A tryptophan lay among the helices of the site, with a second tryptophan and two phenylalanines for company and charged side chains farther along. The target was a bacterial 4-carboxymuconolactone decarboxylase, and the binder was a nanobody. All structures and outcomes here came from structure prediction, so real binding may differ.

Target: MVTRKEFSPRDRSLITITALISTASFEQLQYHMSKAKENGLTKDEVVEAITQLAFYVGWPKAWSAFSAAQEVYKED

Starting nanobody: EVQLLESGGGLVQAGDSLRLSCAASGRVSDILAIGWFRQAPGKEREFVAAIFRTVDRTYYADSVKGRFTISRDNAKNTVYLQMNSLKPEDTAIYYCAAIGLLNFGDIAAESSYAYWGQGTQVTVSS

Here is the predicted structure of the unmutated complex.
């Protein structure tokens, strides 16, 4: 059994990119999504997160986020 | 880059059930949603059902609601269309199609779908 007081770097990255997408802060998004990839978020997980967000923040923000994901995960 | 392969079509009697499969391959991570369309002889191709790949959102044409169920098995990269209480008017070629990570307007519009399978024939006799 593992007890943790803090979010993992992976979880923190997911929170960060979620906030950036929601606030349309796309200038910072590619950098932080790159950090999310380094912290273990796969392309499938990021696509899932963006798709979930689309129904709450709107599709225009989601499409901008998908563009960032295509660049960050272009080798995948 | 994304390939779709339908299977499970055939000849059945009215009232029967049939299950179609759509197997996706290639850059599957680029698929946002998979849908089924059908085209009866002499008619335009029409939307049947769609499902998002990574979230639990499904959509159905009114003509199939309550009779057809769309589902997915992401471990197999496969989408299924369970067709119950089949009627002669369900006779058509059924196409699997996929929406990529591109801008789309309406999940029920065939123009939203970038990738298409070759189709599988479903024939329902009375």
């Amino acid at each position: 059994m593992v007890t943790r007081k803090e979010f993992s770097p992976r979880d923190r990255s997911l929170i960060t990119i979620t906030a950036l997408i929601s606030t349309a802060s796309f200038e910072q998004l590619q950098y932080h999504m790159s950090k999310a990839k380094e912290n273990g978020l796969t392309k499938d997980e990021v696509v899932e997160a963006i798709t979930q967000l689309a129904f709450y923040v709107g599709w225009p923000k989601a499409w901008s986020a998908f563009s960032a994901a295509q660049e960050v995960y272009k080798e995948d | 880059e994304v390939q779709l392969l339908e299977s499970g079509g055939g000849l059945v009697q009215a009232g029967d059930s049939l299950r179609l499969s759509c197997a996706a391959s290639g850059r599957v991570s680029d698929i946002l949603a998979i849908g089924w369309f059908r085209q009866a002889p002499g008619k335009e191709r029409e939307f049947v059902a769609a499902i998002f790949r990574t979230v639990d959102r499904t959509y159905y044409a009114d003509s199939v609601k309550g009779r057809f169920t769309i589902s997915r098995d992401n471990a197999k990269n496969t989408v299924y269309l369970q067709m119950n209480s089949l009627k002669p008017e369900d006779t058509a070629i059924y196409y699997c199609a996929a929406i990529g990570l591109l801008n789309f307007g309406d999940i029920a519009a065939e123009s939203s779908y970038a990738y298409w399978g070759q189709g599988t024939q479903v024939t329902v006799s009375s």

Numbering ran sequentially along each chain, not by an antibody scheme.

Trial 1 combined L101W, L102G and N103D in CDR3, and the variant was expected to bind about as well as the parent sequence. Leu101 had rested on the target's Val47, Phe66 and Gln70, and the larger tryptophan also reached Lys43 and Ala69. Positions 102 and 103 kept their contact with target Trp63. The binder's Leu32, however, lost Thr51 and Trp59, perhaps cancelling the gain. The parent sequence stayed.

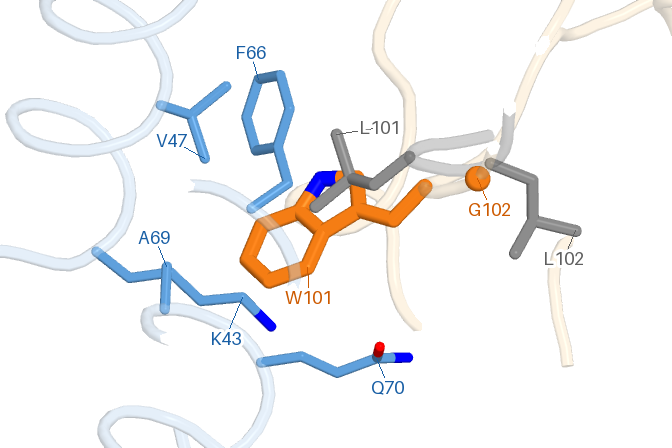
L101W and L102G near target Lys43, Val47, Phe66, Ala69 and Gln70, with old side chains gray, new ones orange and target residues blue. The close-ups each come from a single predicted structure, whose polar contacts are dashed; the text goes by what most predictions agree on, which may be fewer bonds.

Trial 2, with S29G, R53Y and F104Y, was expected to give a much weaker binder. Ser29 had hydrogen-bonded to the target's Lys43, Arg53 had formed a salt bridge with Asp44, and Phe104 had lain against Trp59. Glycine and tyrosine could not reproduce those polar links, a possible cause, but the variant had no reliable pose to inspect.

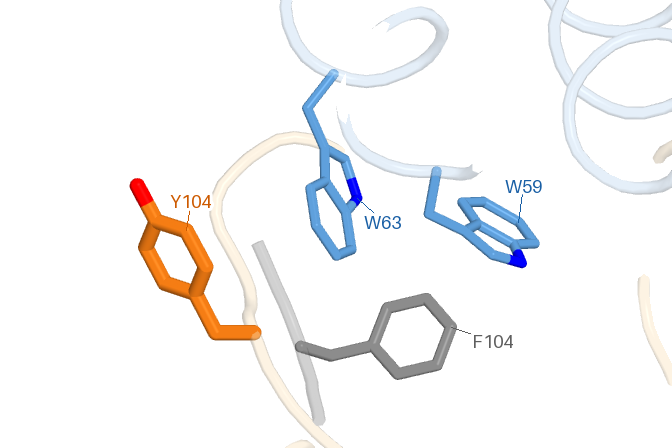
F104Y laid onto the parent pose, beside target Trp59 and Trp63.

In trial 3, L101V and F104H also made for a much weaker expected binder. Valine shortened the side chain facing target Val47, Phe66 and Gln70, while histidine put a polar ring by Trp59. No dependable pose emerged to separate their effects.

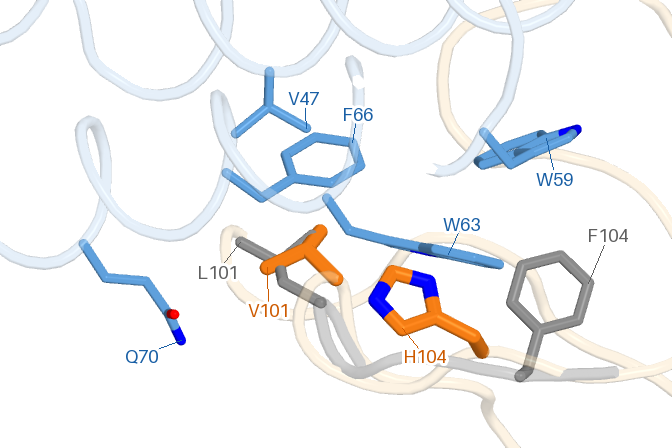
L101V and F104H on the parent pose, with target Val47, Trp59, Trp63, Phe66 and Gln70.

Trial 4 changed CDR2 through F52S, R57K and Y59I, and expected binding fell sharply. The binder's Phe52 had nestled against target Thr51, Phe55 and Trp59. Its Arg57 had leaned on Phe55, which its Tyr59 only grazed. The new pose was uncertain, but serine probably left much of this greasy patch uncovered.

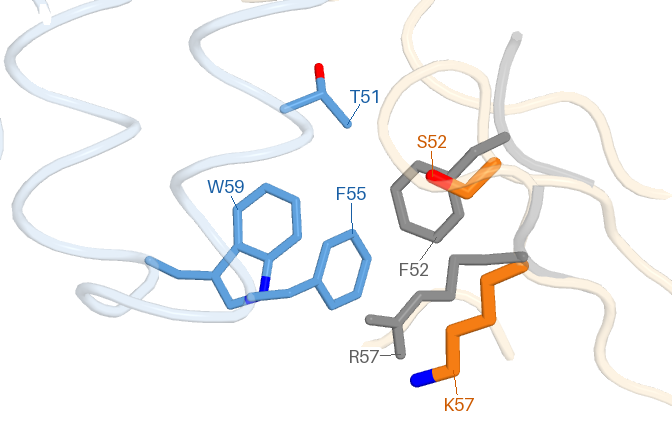
F52S and R57K on the parent pose, with target Thr51, Phe55 and Trp59.

Trial 5 introduced D30I, T54G and F104Y, for a far weaker predicted binder. Isoleucine could not replace Asp30's salt bridge to target Lys43, and glycine removed the side chain that had met Glu48. Either might have mattered, as might the added hydroxyl near Trp59, since no firm pose was found.

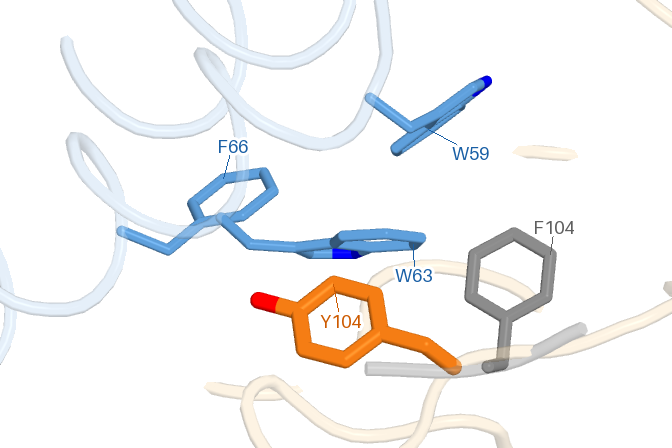
F104Y on the parent pose, near target Trp59, Trp63 and Phe66.

Trial 6 used T54G, N103S and F104Y and was likewise expected to bind far more weakly. These positions had touched target Glu48, Trp63 and Trp59, respectively. The variant could not be placed with confidence even with Asp30 intact, so losing that salt bridge was not necessary for such a drop.

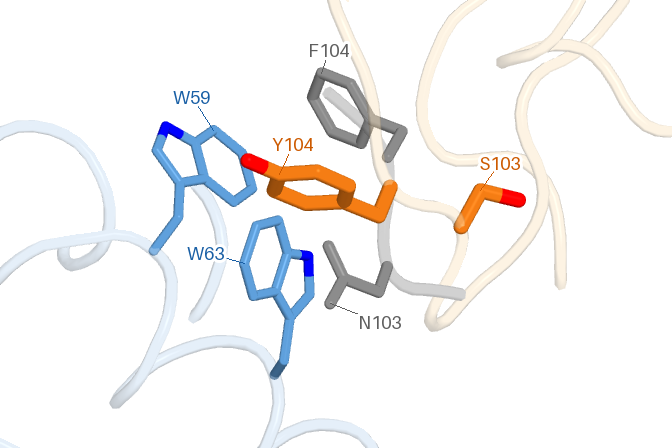
F104Y and N103S on the parent pose, beside target Trp59 and Trp63.

Trial 7 brought V55L, N103F and G105K, and the result was expected to be a stronger binder. The binder's Val55 had touched target Thr51 and Gln52, whereas the longer leucine lay against Thr51 and Phe55, trading a polar neighbour for an aromatic one. Phe103 met Trp63 as asparagine had, and Lys105 made no lasting contact. Better nonpolar packing was a plausible reason, though no replacement was tested alone. This became the parent sequence.

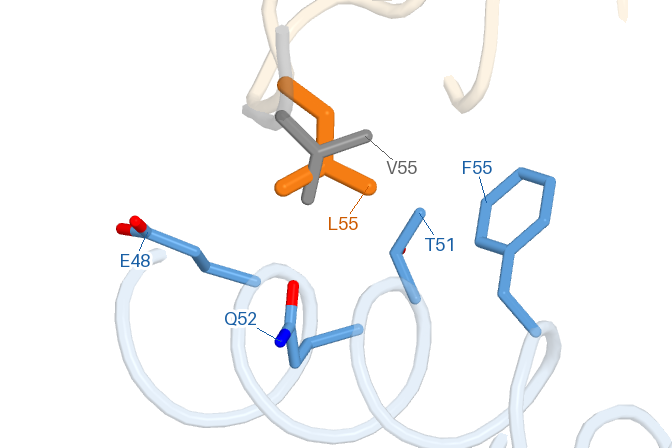
V55L among target Glu48, Thr51, Gln52 and Phe55.

With S29K, L101I and L102V, trial 8 was expected to yield a weaker binder. Lysine replaced the serine bonded to target Lys43, inviting charge repulsion. The β-branched replacements reshaped the CDR3 stretch that had covered Val47, Phe66 and Gln70 and brushed Trp63. The pose was too uncertain to confirm either explanation.

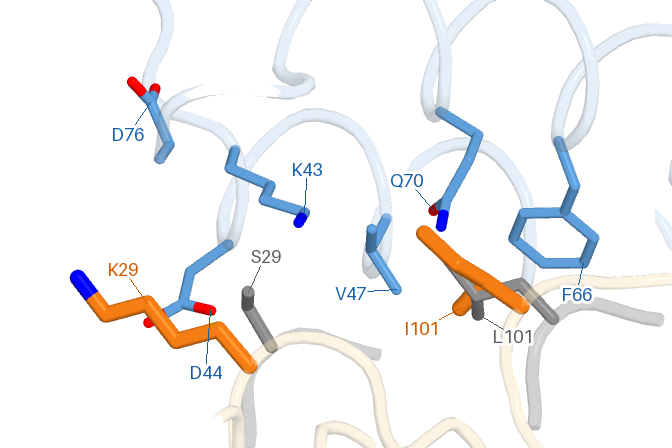
L101I and S29K with target Lys43, Asp44, Val47, Phe66, Gln70 and Asp76.

Trial 9 paired F52S with R57Y, and a much weaker binder was expected. Tyrosine might have stacked on target Phe55, where arginine had been, but apparently could not offset losing the Phe52 ring from Thr51, Phe55 and Trp59. No trustworthy pose resulted.

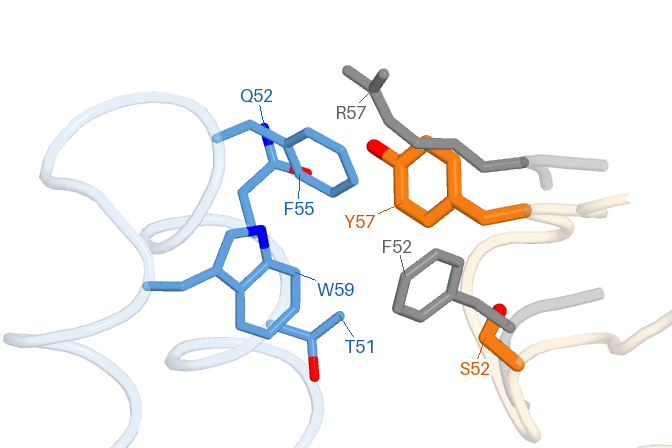
F52S and R57Y near target Thr51, Gln52, Phe55 and Trp59.

In trial 10, F52Y, R53W and F103Y lowered expected binding greatly. Hydroxyls were added to the rings facing target Trp59 and Trp63, and tryptophan removed the charge that had paired with Asp44. Aromatic character alone seemed insufficient, although the unsettled pose left the cause open.

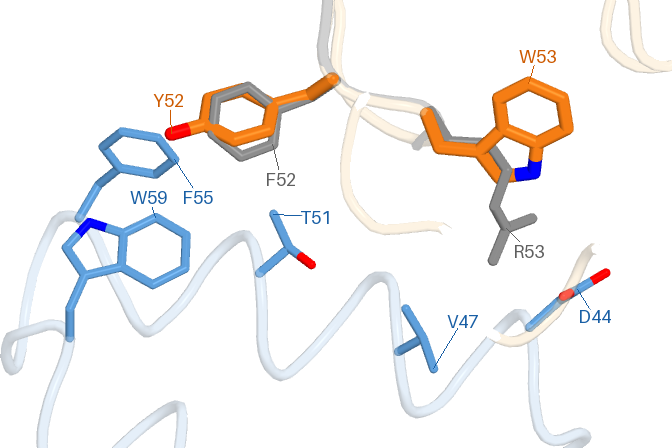
F52Y and R53W on the parent pose, with target Asp44, Val47, Thr51, Phe55 and Trp59.

Trial 11 made T54I, R57W and L101V, again giving a far weaker expected binder. It put a purely nonpolar side chain by target Glu48, a bulky ring by Phe55 and a shorter side chain by Phe66. No pose was convincing, but valine or isoleucine at 101 had now repeatedly accompanied a decline, hinting that β-branching fitted poorly there.

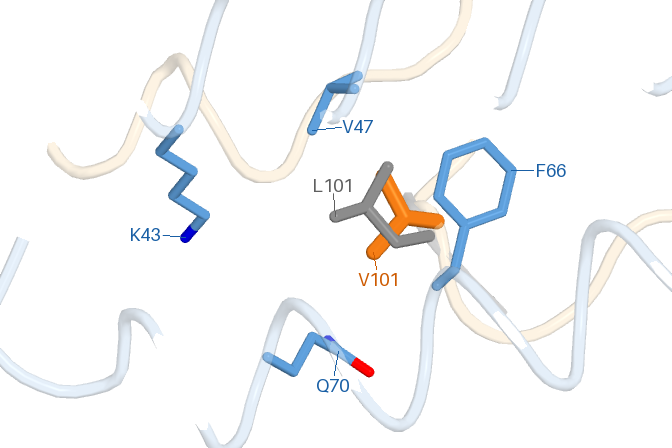
L101V on the parent pose, with target Lys43, Val47, Phe66 and Gln70.

For trial 12, carrying L32N, R53Y and F103W, the expectation was a much weaker binder. Asparagine brought a polar amide to where Leu32 had met target Thr51, Trp59 and Phe66. The salt bridge to Asp44 was again given up, and the ring facing Trp63 grew. Without a secure pose, these could not be disentangled.

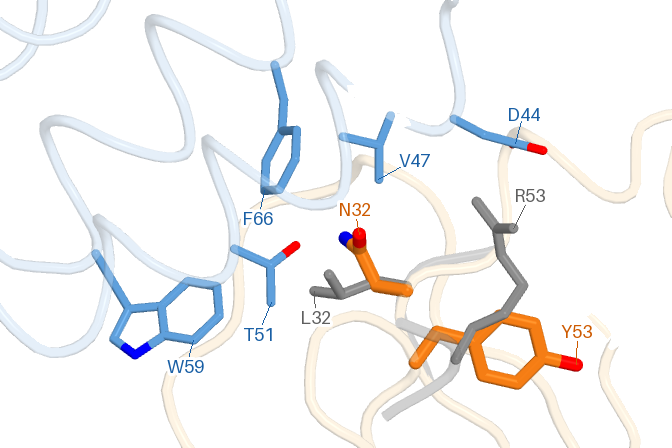
L32N and R53Y on the parent pose, with target Asp44, Val47, Thr51, Trp59 and Phe66.

Trial 13 combined L32V and F103H, and this variant was expected to be a stronger binder. Val32 kept target Phe66 but gave up Thr51 and Trp59, and His103 no longer held steadily to Trp63. The binder's Leu102 gained Ser67, while Leu101 lost Val47. The contacts did not readily explain the improvement, though CDR3 may have settled differently. Both replacements entered the parent sequence.

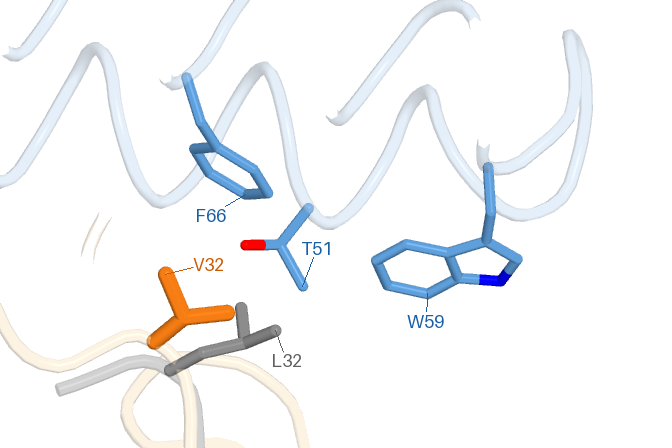
L32V near target Thr51, Trp59 and Phe66.

Trial 14 applied T54G, R57E and H103F and was expected to produce a far weaker binder. Gly54 scarcely reached target Glu48, and Glu57 still touched Phe55, though an anion suits an aromatic face less well than arginine does. Phe103 regained Trp63 and Leu101 regained Val47, but Leu102 left Ser67 and the binder's Arg27 lost its hydrogen bond to the Lys74 backbone. Restoring the older CDR3 contacts did not rescue this combination.

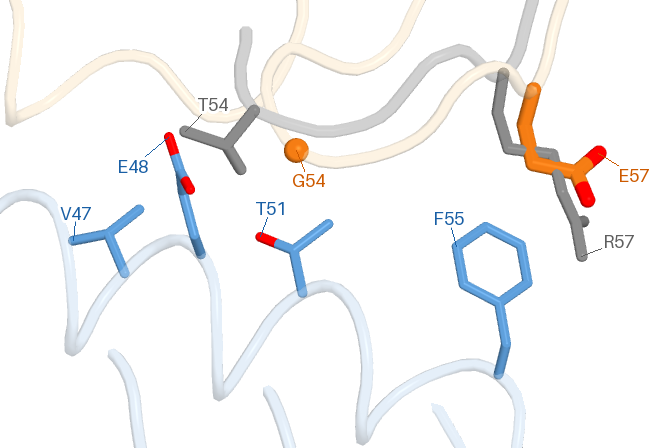
T54G and R57E with target Val47, Glu48, Thr51 and Phe55.

After D30L, F52I and L102F in trial 15, predicted binding was much weaker. The replacements removed the charge paired with target Lys43 and the ring against Thr51, Phe55 and Trp59, and added bulk beside Ser67 and Gln70. Greasy side chains did not seem interchangeable here, though no reliable pose showed which mattered.

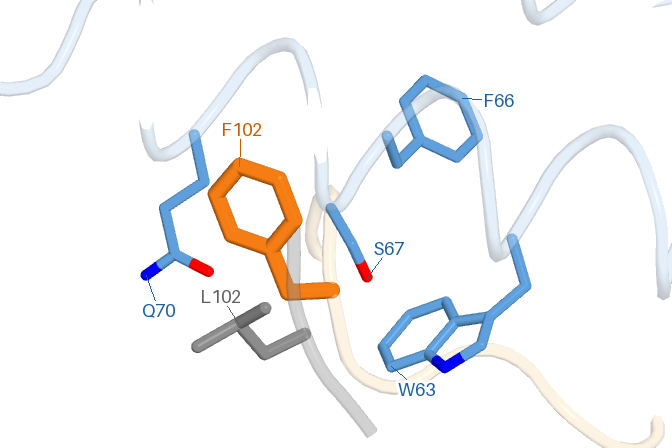
L102F beside target Trp63, Phe66, Ser67 and Gln70.

Trial 16 introduced H103N, F104G and A114S, and a stronger binder was expected. Phe104 had lain against target Trp59 and Trp63, whereas glycine only skimmed Trp63. Positions 103 and 114 had no steady contact before or after. Yet the binder's Val32 and Ile99 now pressed on Trp63, and Lys105 formed a backbone hydrogen bond with it. Removing the ring may have let the loop close around this tryptophan, although F104G was not tested alone. All three replacements were kept.

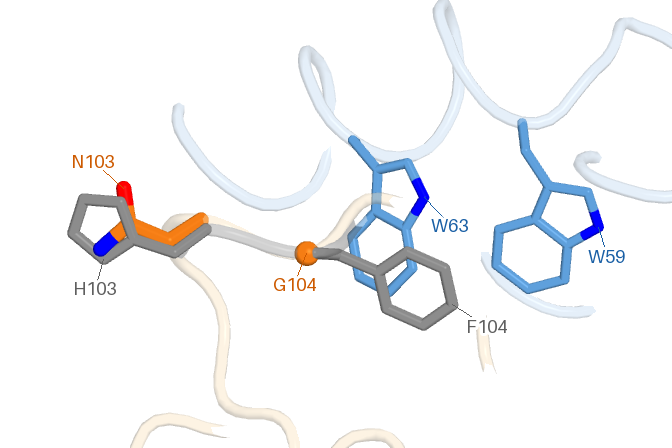
F104G and H103N beside target Trp59 and Trp63.

That variant was the best overall and was expected to be a much stronger binder than the start, with moderate confidence in its modelled interface. It carried L32V, V55L, F104G, G105K and A114S, with position 103 back at asparagine.

Final nanobody: EVQLLESGGGLVQAGDSLRLSCAASGRVSDIVAIGWFRQAPGKEREFVAAIFRTLDRTYYADSVKGRFTISRDNAKNTVYLQMNSLKPEDTAIYYCAAIGLLNGKDIAAESSYSYWGQGTQVTVSS

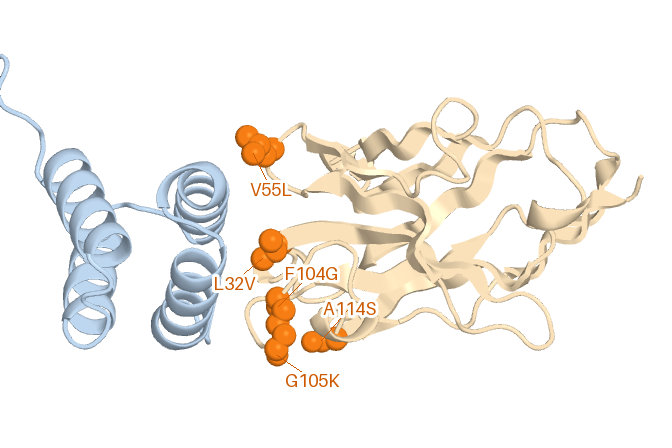
The whole final complex, target pale blue and binder pale orange, with side chains that differ from the start as orange spheres.

The predictions favored nonpolar cover for the target's aromatic residues. The binder's Phe52 and Leu55 covered Thr51 and Phe55, with Phe52 also reaching Trp59 and Arg57 lying on Phe55. Compact Val32 and Ile99 met Trp63, apparently helped by room at position 104, while leucines at 101 and 102 spanned Phe66, Ser67 and Gln70. Around this core, the predictions favored keeping Asp30 and Ser29 by target Lys43, Arg53 by Asp44, Thr54 by Glu48, and Arg27 by the backbone of Lys74 and Asp76.

They disfavored variants that broke either salt bridge, replaced Phe52, Thr54 or Arg57, put a β-branched residue at 101, or placed tyrosine or histidine at 104. Since those replacements always came with others, these were patterns and not isolated effects.